Changing a nanobody against peptidase P60

Our target is peptidase P60 from Bacillales, possibly just one domain of it: MKKQLMIAFVCLLSMVFFTTKSQAASTYNPYSKKKQVTVIAKKYTGVPYRFGGTSTKGFDCSGYVGYVYNKVGKKLPRTASSMYTVSSIVKKPVPGDLVFFKNTYKKGISHVGIFMGNNSFISATSSKGVALVSLSNSYWKPKFAGSGSVIK

Our starting binder is a nanobody of 122 residues: QVQLVESGGGLVQPGGSLRLSCAASGFISGYFMTGWYRQAPGKQRELVARFRAAGSPTYADSVKGRFTISGDNAKNTVYLQMNSLKPEDTAVYYCNAQLPPDGFLPRPRSYWGQGTQVTVSS

Backbone model:
Amino acid sequence: MKKQLMIAFVCLLSMVFFTTKSQAASTYNPYSKKKQVTVIAKKYTGVPYRFGGTSTKGFDCSGYVGYVYNKVGKKLPRTASSMYTVSSIVKKPVPGDLVFFKNTYKKGISHVGIFMGNNSFISATSSKGVALVSLSNSYWKPKFAGSGSVIK
Amino acid sequence: QVQLVESGGGLVQPGGSLRLSCAASGFISGYFMTGWYRQAPGKQRELVARFRAAGSPTYADSVKGRFTISGDNAKNTVYLQMNSLKPEDTAVYYCNAQLPPDGFLPRPRSYWGQGTQVTVSS
């Protein structure tokens, strides 16, 4: 009696583990991956700005975006301008797409964030670290340089 | 909160050398828009050396060839190497960092350290 009960418990644990793994592996969808990007992006709200930063100890704008996309298995180039170059430009971004800005600290493409919907993006900012910002913000609006997708 | 802490000042003979350090904390990190200023008794604060967003650092004419600004992003620290020191270099040296606008900060904001005294005398 005790040995059969032990076998039944082991089988139940095995089924739970297999079910969990199978469910996670079957959900590839470009829309679903962009939604994962937005969930991950919010997780790092408040992480300080760090010039050259690529980790949770501090991010610059492209370091943050690259870190978030790496979490969904997409490796991006290091700079905002190179991310712009490899993006498929889109007129109307969906949440998870990239948004680009020009003429901030340098001429040309100089800042990148992740579109979050509702006319907003999240990026590494100098005064608040990783933060949500309106695309209608008076500093950002005149600097907007386009949106792009880096997921097929 | 941004904080800047200078160190490395002291008394040195003419011709000597000192290395100043500026350690930053808070939402400012790296070399971006960081520099050194000095103020001698009875004089206005003047630029000594500062990083620019692009290109080589800027130096005051009186220190070119003698002073070098550098940085260590990993330590969030900016340095001023001061060689061939002269009595006229005697001053309080201040670290300055500027935060660029970012949608929450409509104008650049300056942060200053408390200063470190450099005295050059025989």

Residues are numbered sequentially along each chain, without an antibody numbering scheme. Every structure and binding effect here is inferred by computation, and none is measured.

The site is mostly loops, with a few strand residues. The binder's third variable loop, CDR3, makes most of the starting contacts. Its Asp102 hydrogen-bonds to the target's Ser126 and Ser127, its Pro101 rests on target Tyr139, and its Phe104 lies against the target's strand residues Thr125, Lys128, Ala131 and Val133. From the first variable loop, CDR1, Phe32 meets the target's Phe51 and Tyr105. We compare each step with the incumbent, the best design up to that point.

Step 1. We put arginine in place of Met33, tyrosine in place of Leu105 and valine in place of Pro108. Relative to the starting design, this is predicted to bind better. Binder positions 33, in CDR1, and 108, in CDR3, have no lasting target contact before or after, and the tyrosine leans on target Ser127 as the leucine did. The differences lie elsewhere: binder Ala53, Pro100 and Arg109 gain packing against target Phe51, Tyr49 and Ser127, respectively, while binder Asp102 loses its packing with Ser127 and a backbone hydrogen bond to Trp140. The loops may be settling differently, but no single change can take the credit. We carry all three forward.

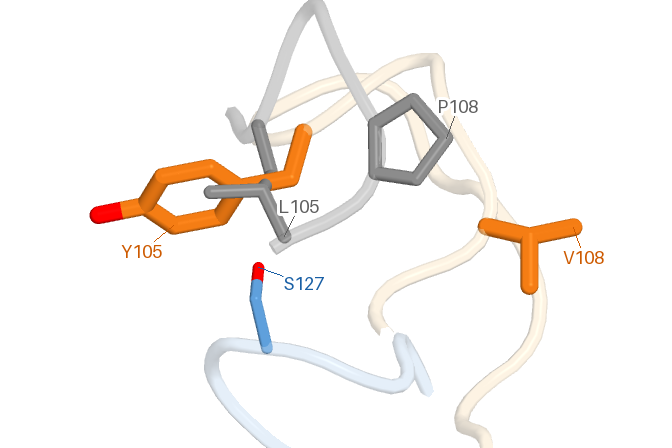
Tyrosine in place of Leu105 and valine in place of Pro108, with old side chains gray, new ones orange and target Ser127 blue. Dashes in these pictures mark polar contacts in a single prediction; the text counts only contacts that most of the models share.

Step 2. Now take tyrosine in place of Phe27, leucine in place of Asp102 and asparagine in place of Arg109. Following these changes, the modelled complex is far less stable, and the binder cannot be placed reliably. In the incumbent, Asp102 hydrogen-bonds to the backbone and side chains of target Ser126 and Ser127, Arg109 also bonds to Ser126, and Phe27 has no regular partner. Leucine's side chain cannot form hydrogen bonds, which makes it the leading suspect. We keep the incumbent.

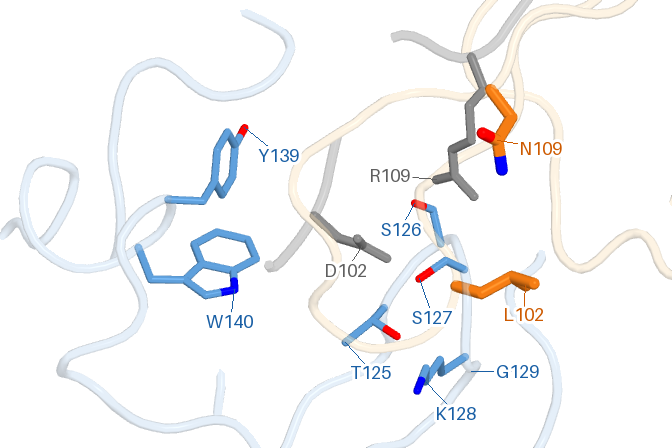
Leucine in place of Asp102 and asparagine in place of Arg109, drawn on the incumbent's pose near target Thr125, Ser126 and Ser127.

Step 3. Here we have valine in place of Phe32, in CDR1. In predicted binding, it underperforms the incumbent. The phenylalanine lies against two aromatic target residues, Phe51 and Tyr105, whereas the short, branched valine keeps no consistent contact. Losing that packing with nothing to compensate probably explains the drop, and we discard the change.

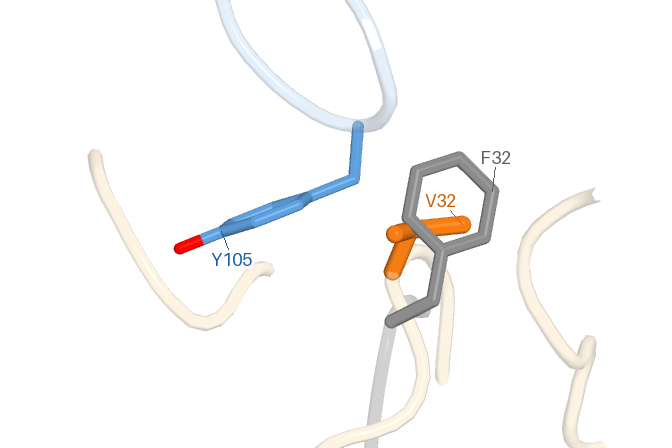
Valine in place of Phe32 near target Tyr105, with the old binder laid onto the new pose.

Step 4. We put tyrosine in place of Gly30 and threonine in place of Pro101. Computed binding shows a large decrease, and no dependable arrangement emerges. Binder Gly30 only grazes target Arg50 and Phe51, while Pro101 sits against target Tyr139. Tyrosine might crowd CDR1, and threonine gives up proline's ring in CDR3. We cannot separate those effects, and neither change stays.

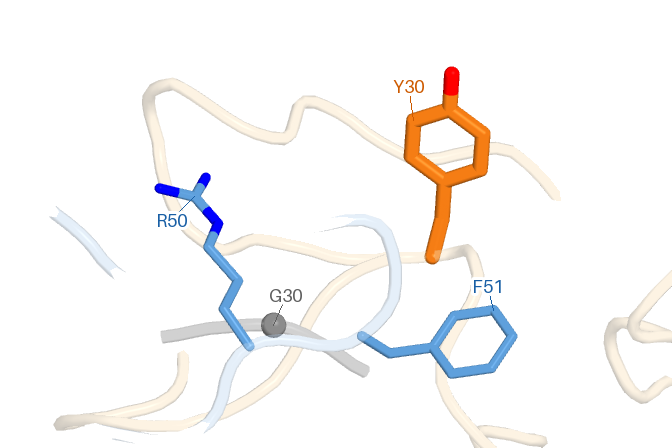
Tyrosine in place of Gly30, drawn on the incumbent's pose beside target Arg50 and Phe51.

Step 5. Consider phenylalanine in place of Leu99 and valine in place of Gly103, both in CDR3. For predicted binding, the pair is very harmful, leaving the binder's position uncertain. Leu99 only brushes target Tyr49 and Ser126, but the backbone of Gly103 hydrogen-bonds to target Asn137. Glycine allows backbone angles that valine resists, so a distorted turn is plausible, though the bulkier residue at 99 could also matter. The incumbent stands.

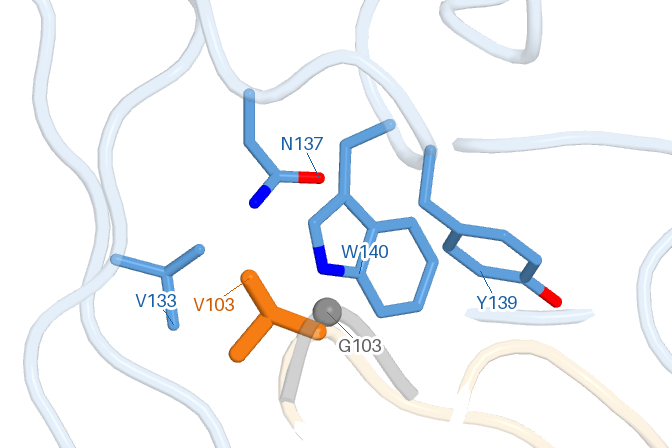
Valine in place of Gly103, with target Val133, Asn137, Tyr139 and Trp140.

Step 6. Next come glutamate in place of Phe32 and tyrosine in place of Asp102. Relative to the incumbent, this design is expected to bind far worse, and it has no trustworthy bound structure. One change puts a charge where a ring meets target Phe51 and Tyr105. The other puts a large ring where a small carboxylate bonds to target Ser126 and Ser127. Either mismatch could be responsible, and we drop both.

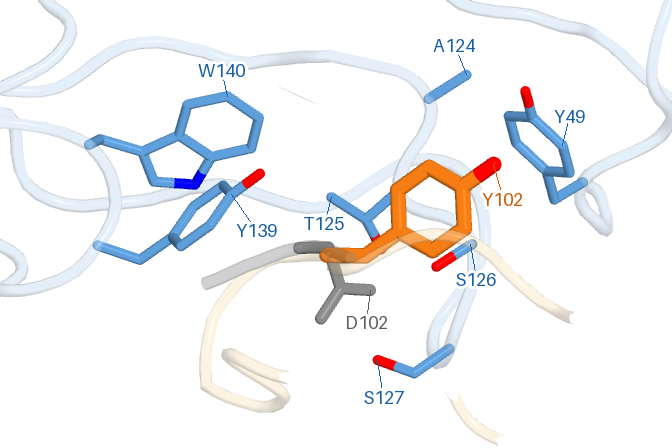
Tyrosine in place of Asp102, drawn on the incumbent's pose near target Ser126, Ser127, Tyr139 and Trp140.

Step 7. In CDR1, we put glutamine in place of Ser29 and glutamate in place of Gly30. With these changes, the complex is predicted to be much less stable, with no clear placement of the binder. The original residues only skim the target loop from Tyr49 to Phe51, so lost contacts do not explain the result. Perhaps CDR1 needs glycine's small size or flexibility. We set the pair aside.

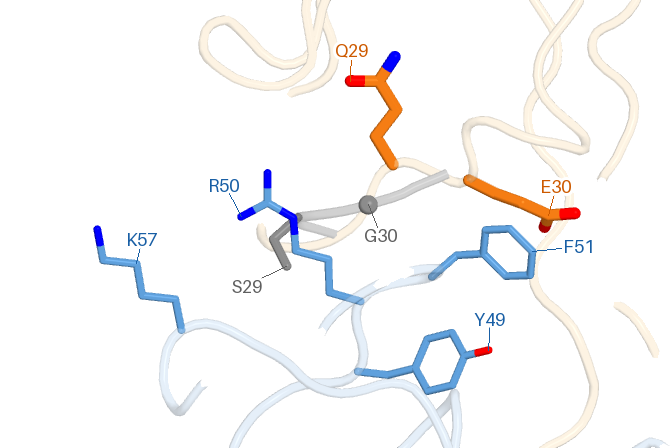
Glutamine in place of Ser29 and glutamate in place of Gly30, drawn on the incumbent's pose with target Tyr49, Arg50, Phe51 and Lys57.

Step 8. Now take phenylalanine in place of Ile28, also in CDR1. Its computed binding roughly matches the incumbent's. Neither hydrophobic side chain holds a contact with the target, which fits the lack of a clear effect. We retain isoleucine.

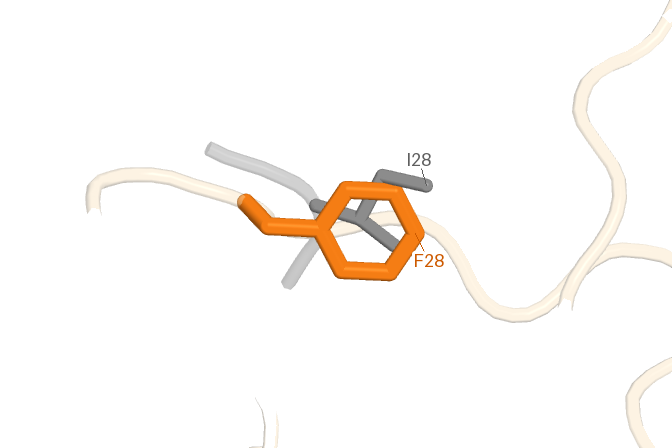
Phenylalanine in place of Ile28, with no target residue close enough to draw.

Step 9. We put leucine in place of Phe104 and tyrosine in place of Pro106. Predicted binding decreases sharply, and the bound arrangement is unresolved. In the incumbent's CDR3, Phe104 covers the target's strand residues and Pro106 rests on target Tyr139. Leucine may cover that surface less well, or removing proline may loosen the loop. Neither change goes forward.

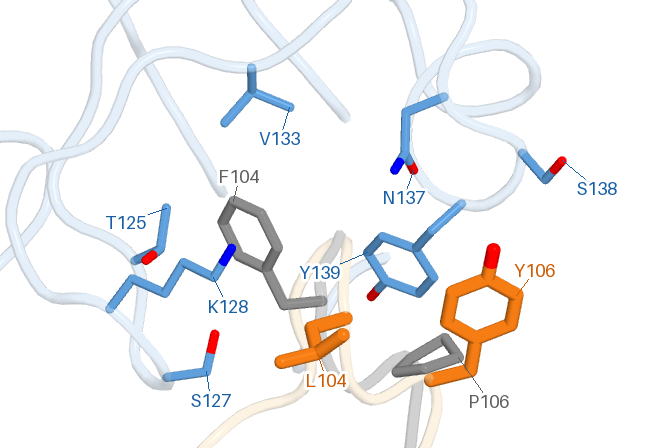
Leucine in place of Phe104 and tyrosine in place of Pro106, with target Thr125, Lys128, Val133 and Tyr139.

Step 10. Here we have tryptophan in place of Pro106. For binding to the target, the change is predicted to be harmful. Yet tryptophan keeps the contact with target Tyr139 and adds Ser138. Binder Leu99 also gains packing against target Ser126, and Asp102 recovers its backbone hydrogen bond to target Trp140. The contacts do not explain the loss. Proline's restraint on the backbone may be worth more than the extra surface, and we keep it.

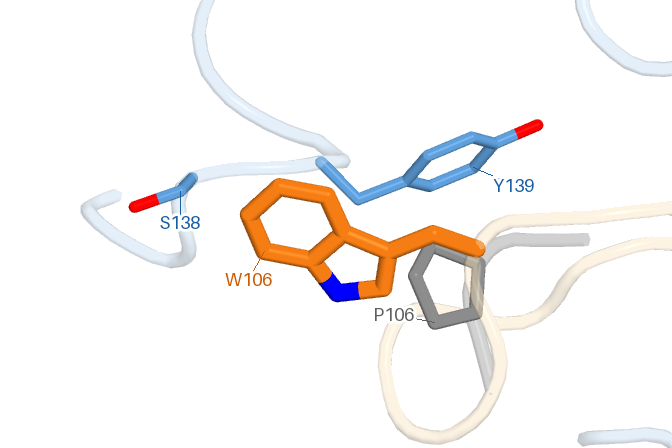
Tryptophan in place of Pro106, with target Ser138 and Tyr139.

Step 11. Consider proline in place of Ile28, glutamate in place of Gln98 and proline in place of Arg107. Relative to the incumbent, this is predicted to bind far worse, with no convincing fit to the target. None of the original residues maintains a target contact, so the cause is probably indirect. New prolines could reshape CDR1 and CDR3, and CDR3 also becomes more negative. We keep none of them.

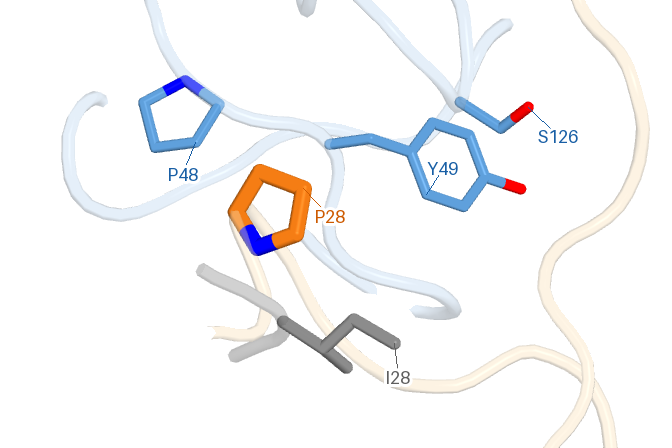
Proline in place of Ile28, drawn on the incumbent's pose with target Pro48, Tyr49 and Ser126.

Step 12. We put aspartate in place of Ser29, arginine in place of Pro100 and asparagine in place of the binder's Tyr105. Following these changes, the computed complex is far less stable and its geometry is uncertain. In the incumbent, Ser29 is marginal, but Pro100 nestles against target Tyr49 and Ser126, bonding to the latter through its backbone, and binder Tyr105 leans on target Ser127. Disturbing both CDR3 residues may undo the fit around those serines. The incumbent remains.

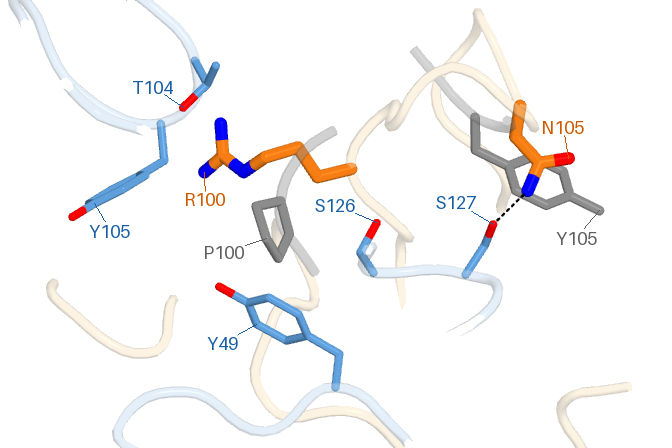
Arginine in place of Pro100 and asparagine in place of binder Tyr105, with target Tyr49, Thr104, Tyr105, Ser126 and Ser127.

Step 13. Next come aspartate in place of Gly30, threonine in place of Pro100 and methionine in place of Phe104. This set falls far short of the incumbent in predicted binding and cannot be positioned with confidence. It removes a CDR1 glycine, the proline against target Tyr49 and Ser126, and the ring on the target's strands. Loop shape and packing could both suffer, and we discard the set.

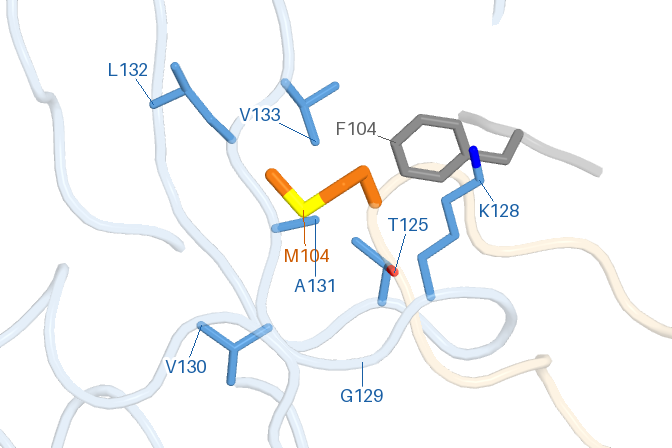
Methionine in place of Phe104, drawn on the incumbent's pose with target Thr125, Lys128, Ala131 and Val133.

Step 14. Now take leucine in place of Gly30, glutamate in place of Asp102 and tyrosine in place of Arg109. Expected binding decreases greatly, and no reliable complex results. Glutamate keeps aspartate's charge but is one carbon longer, which may misalign the hydrogen bonds to target Ser126 and Ser127. The binder also loses its glycine and the arginine that bonds to Ser126, so we cannot blame length alone. We stay with the incumbent.

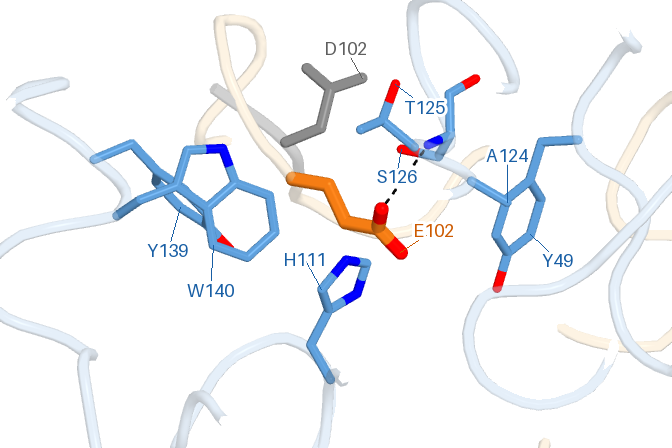
Glutamate in place of Asp102, with target Tyr49, His111, Thr125, Ser126 and Trp140.

Step 15. Here we have phenylalanine in place of Asp102. For modelled binding, this is severely harmful, leaving no well-defined placement. This time position 102 changes alone. A bulky, nonpolar ring cannot reproduce the carboxylate's bonds to target Ser126 and Ser127, which suggests that this spot needs a short hydrogen-bond acceptor. That reading also fits the leucine, tyrosine and glutamate variants. Aspartate stays.

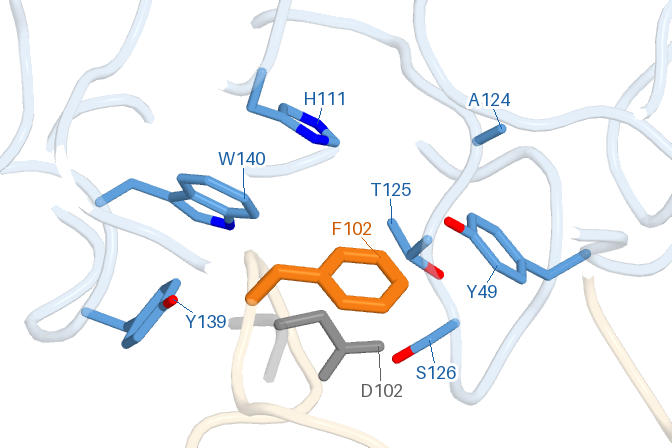
Phenylalanine in place of Asp102, drawn on the incumbent's pose with target His111, Thr125, Ser126 and Trp140.

Step 16. We put leucine in place of Pro101. Relative to the incumbent, it is predicted to bind far worse, and its position on the target is unclear. Proline presents a compact ring to target Tyr139 while restricting the backbone just before binder Asp102. Leucine is also nonpolar, so shape and rigidity seem to be what count, consistent with the earlier threonine variant. We retain proline.

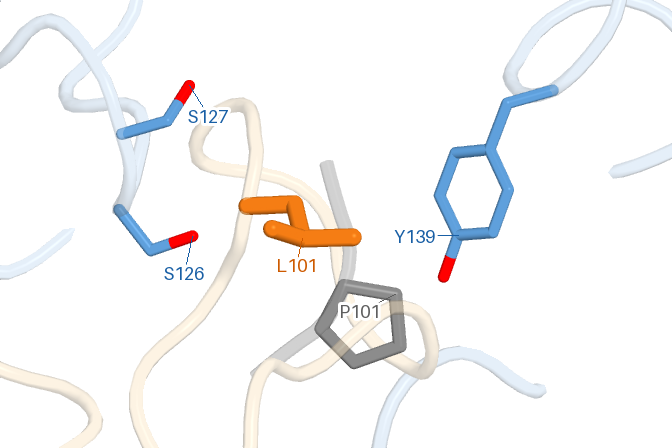
Leucine in place of Pro101, drawn on the incumbent's pose with target Ser126, Ser127 and Tyr139.

Step 17. Consider methionine in place of Phe32 and tyrosine in place of Phe104. Following these changes, the modelled complex is far more stable. Tyr104 keeps target Thr125 and Lys128 but trades Ala131 and Val133 for Ser127, a more polar neighbour that may suit its hydroxyl. Met32 leaves target Tyr105 and only grazes Phe51. However, binder Tyr31 now forms a backbone-to-backbone hydrogen bond with Phe51, and binder Arg33 settles against that same residue. Binder Leu99 gains packing with target Ser126, while Arg109 loses its packing with Ser127. Flexible methionine may let CDR1 reseat in a way valine does not, but neither change is tested alone. We carry both forward.

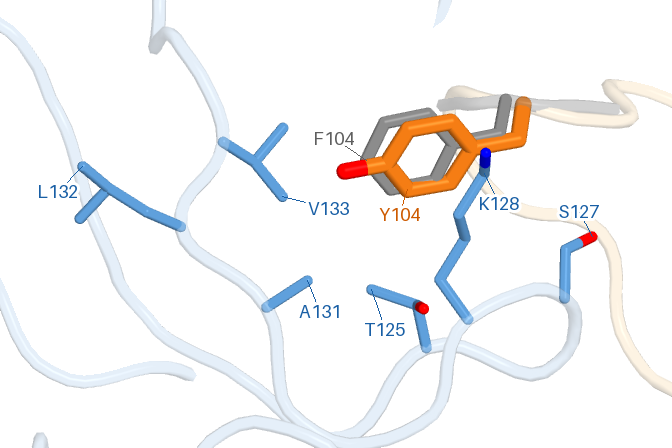
Tyrosine in place of Phe104, with target Thr125, Ser127, Lys128, Ala131, Leu132 and Val133.

Step 18. Now take leucine in place of Ser29, in CDR1. In predicted binding, it outperforms the incumbent. Neither residue has a persistent target contact, so the contacts offer no explanation, although an effect on loop shape is possible. We keep the leucine.

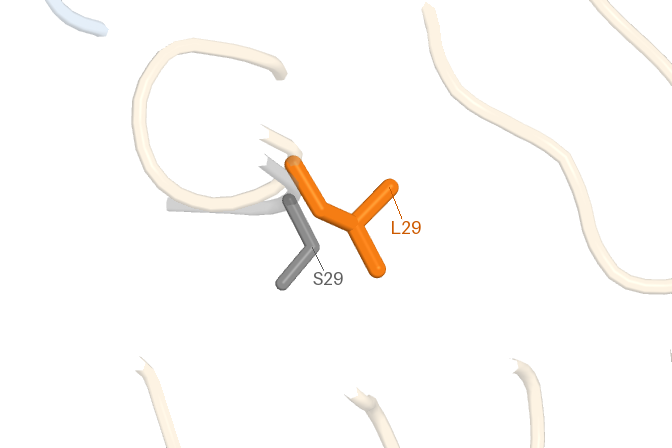
Leucine in place of Ser29, with no target residue close enough to draw.

The best design overall carries Leu29, Met32, Arg33, Tyr104, Tyr105 and Val108. It is predicted to bind far better than the start, and its interface is modelled with confidence.

Here is its sequence: QVQLVESGGGLVQPGGSLRLSCAASGFILGYMRTGWYRQAPGKQRELVARFRAAGSPTYADSVKGRFTISGDNAKNTVYLQMNSLKPEDTAVYYCNAQLPPDGYYPRVRSYWGQGTQVTVSS

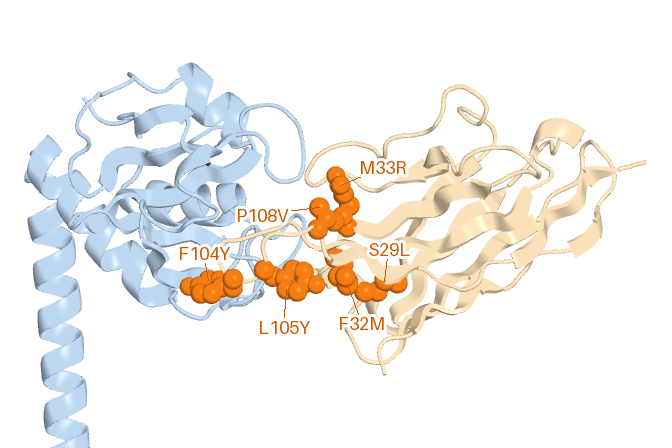
The whole final complex, with the target pale blue, the binder pale orange and the side chains that differ from the start as orange spheres.

So what does this target want? The predictions favor a CDR3 that presents a short carboxylate, Asp102, to target Ser126 and Ser127, with binder Arg109 bonding to the same serines. Around it they favor prolines against the target's tyrosines: Pro100 on Tyr49 and Tyr105, Pro101 on Tyr105 and Tyr139, and Pro106 on Tyr139. Single changes support Pro101, Asp102 and Pro106 directly. The case for Pro100, Arg109 and the binder's glycines at 30 and 103 rests on combined changes.

The predictions also favor tyrosine at binder position 104, against target Thr125, Ser127 and Lys128, together with methionine at 32. In that setting, binder Tyr31 and Arg33 engage the target around Phe51, and leucine at 29 helps without an evident contact. They argue against bulky side chains at 102, replacing the prolines that meet the target, and giving up the packing at 32 with nothing in return. Even a change that adds contacts can lower predicted binding, so extra bulk is best avoided where a small residue may be shaping the loop.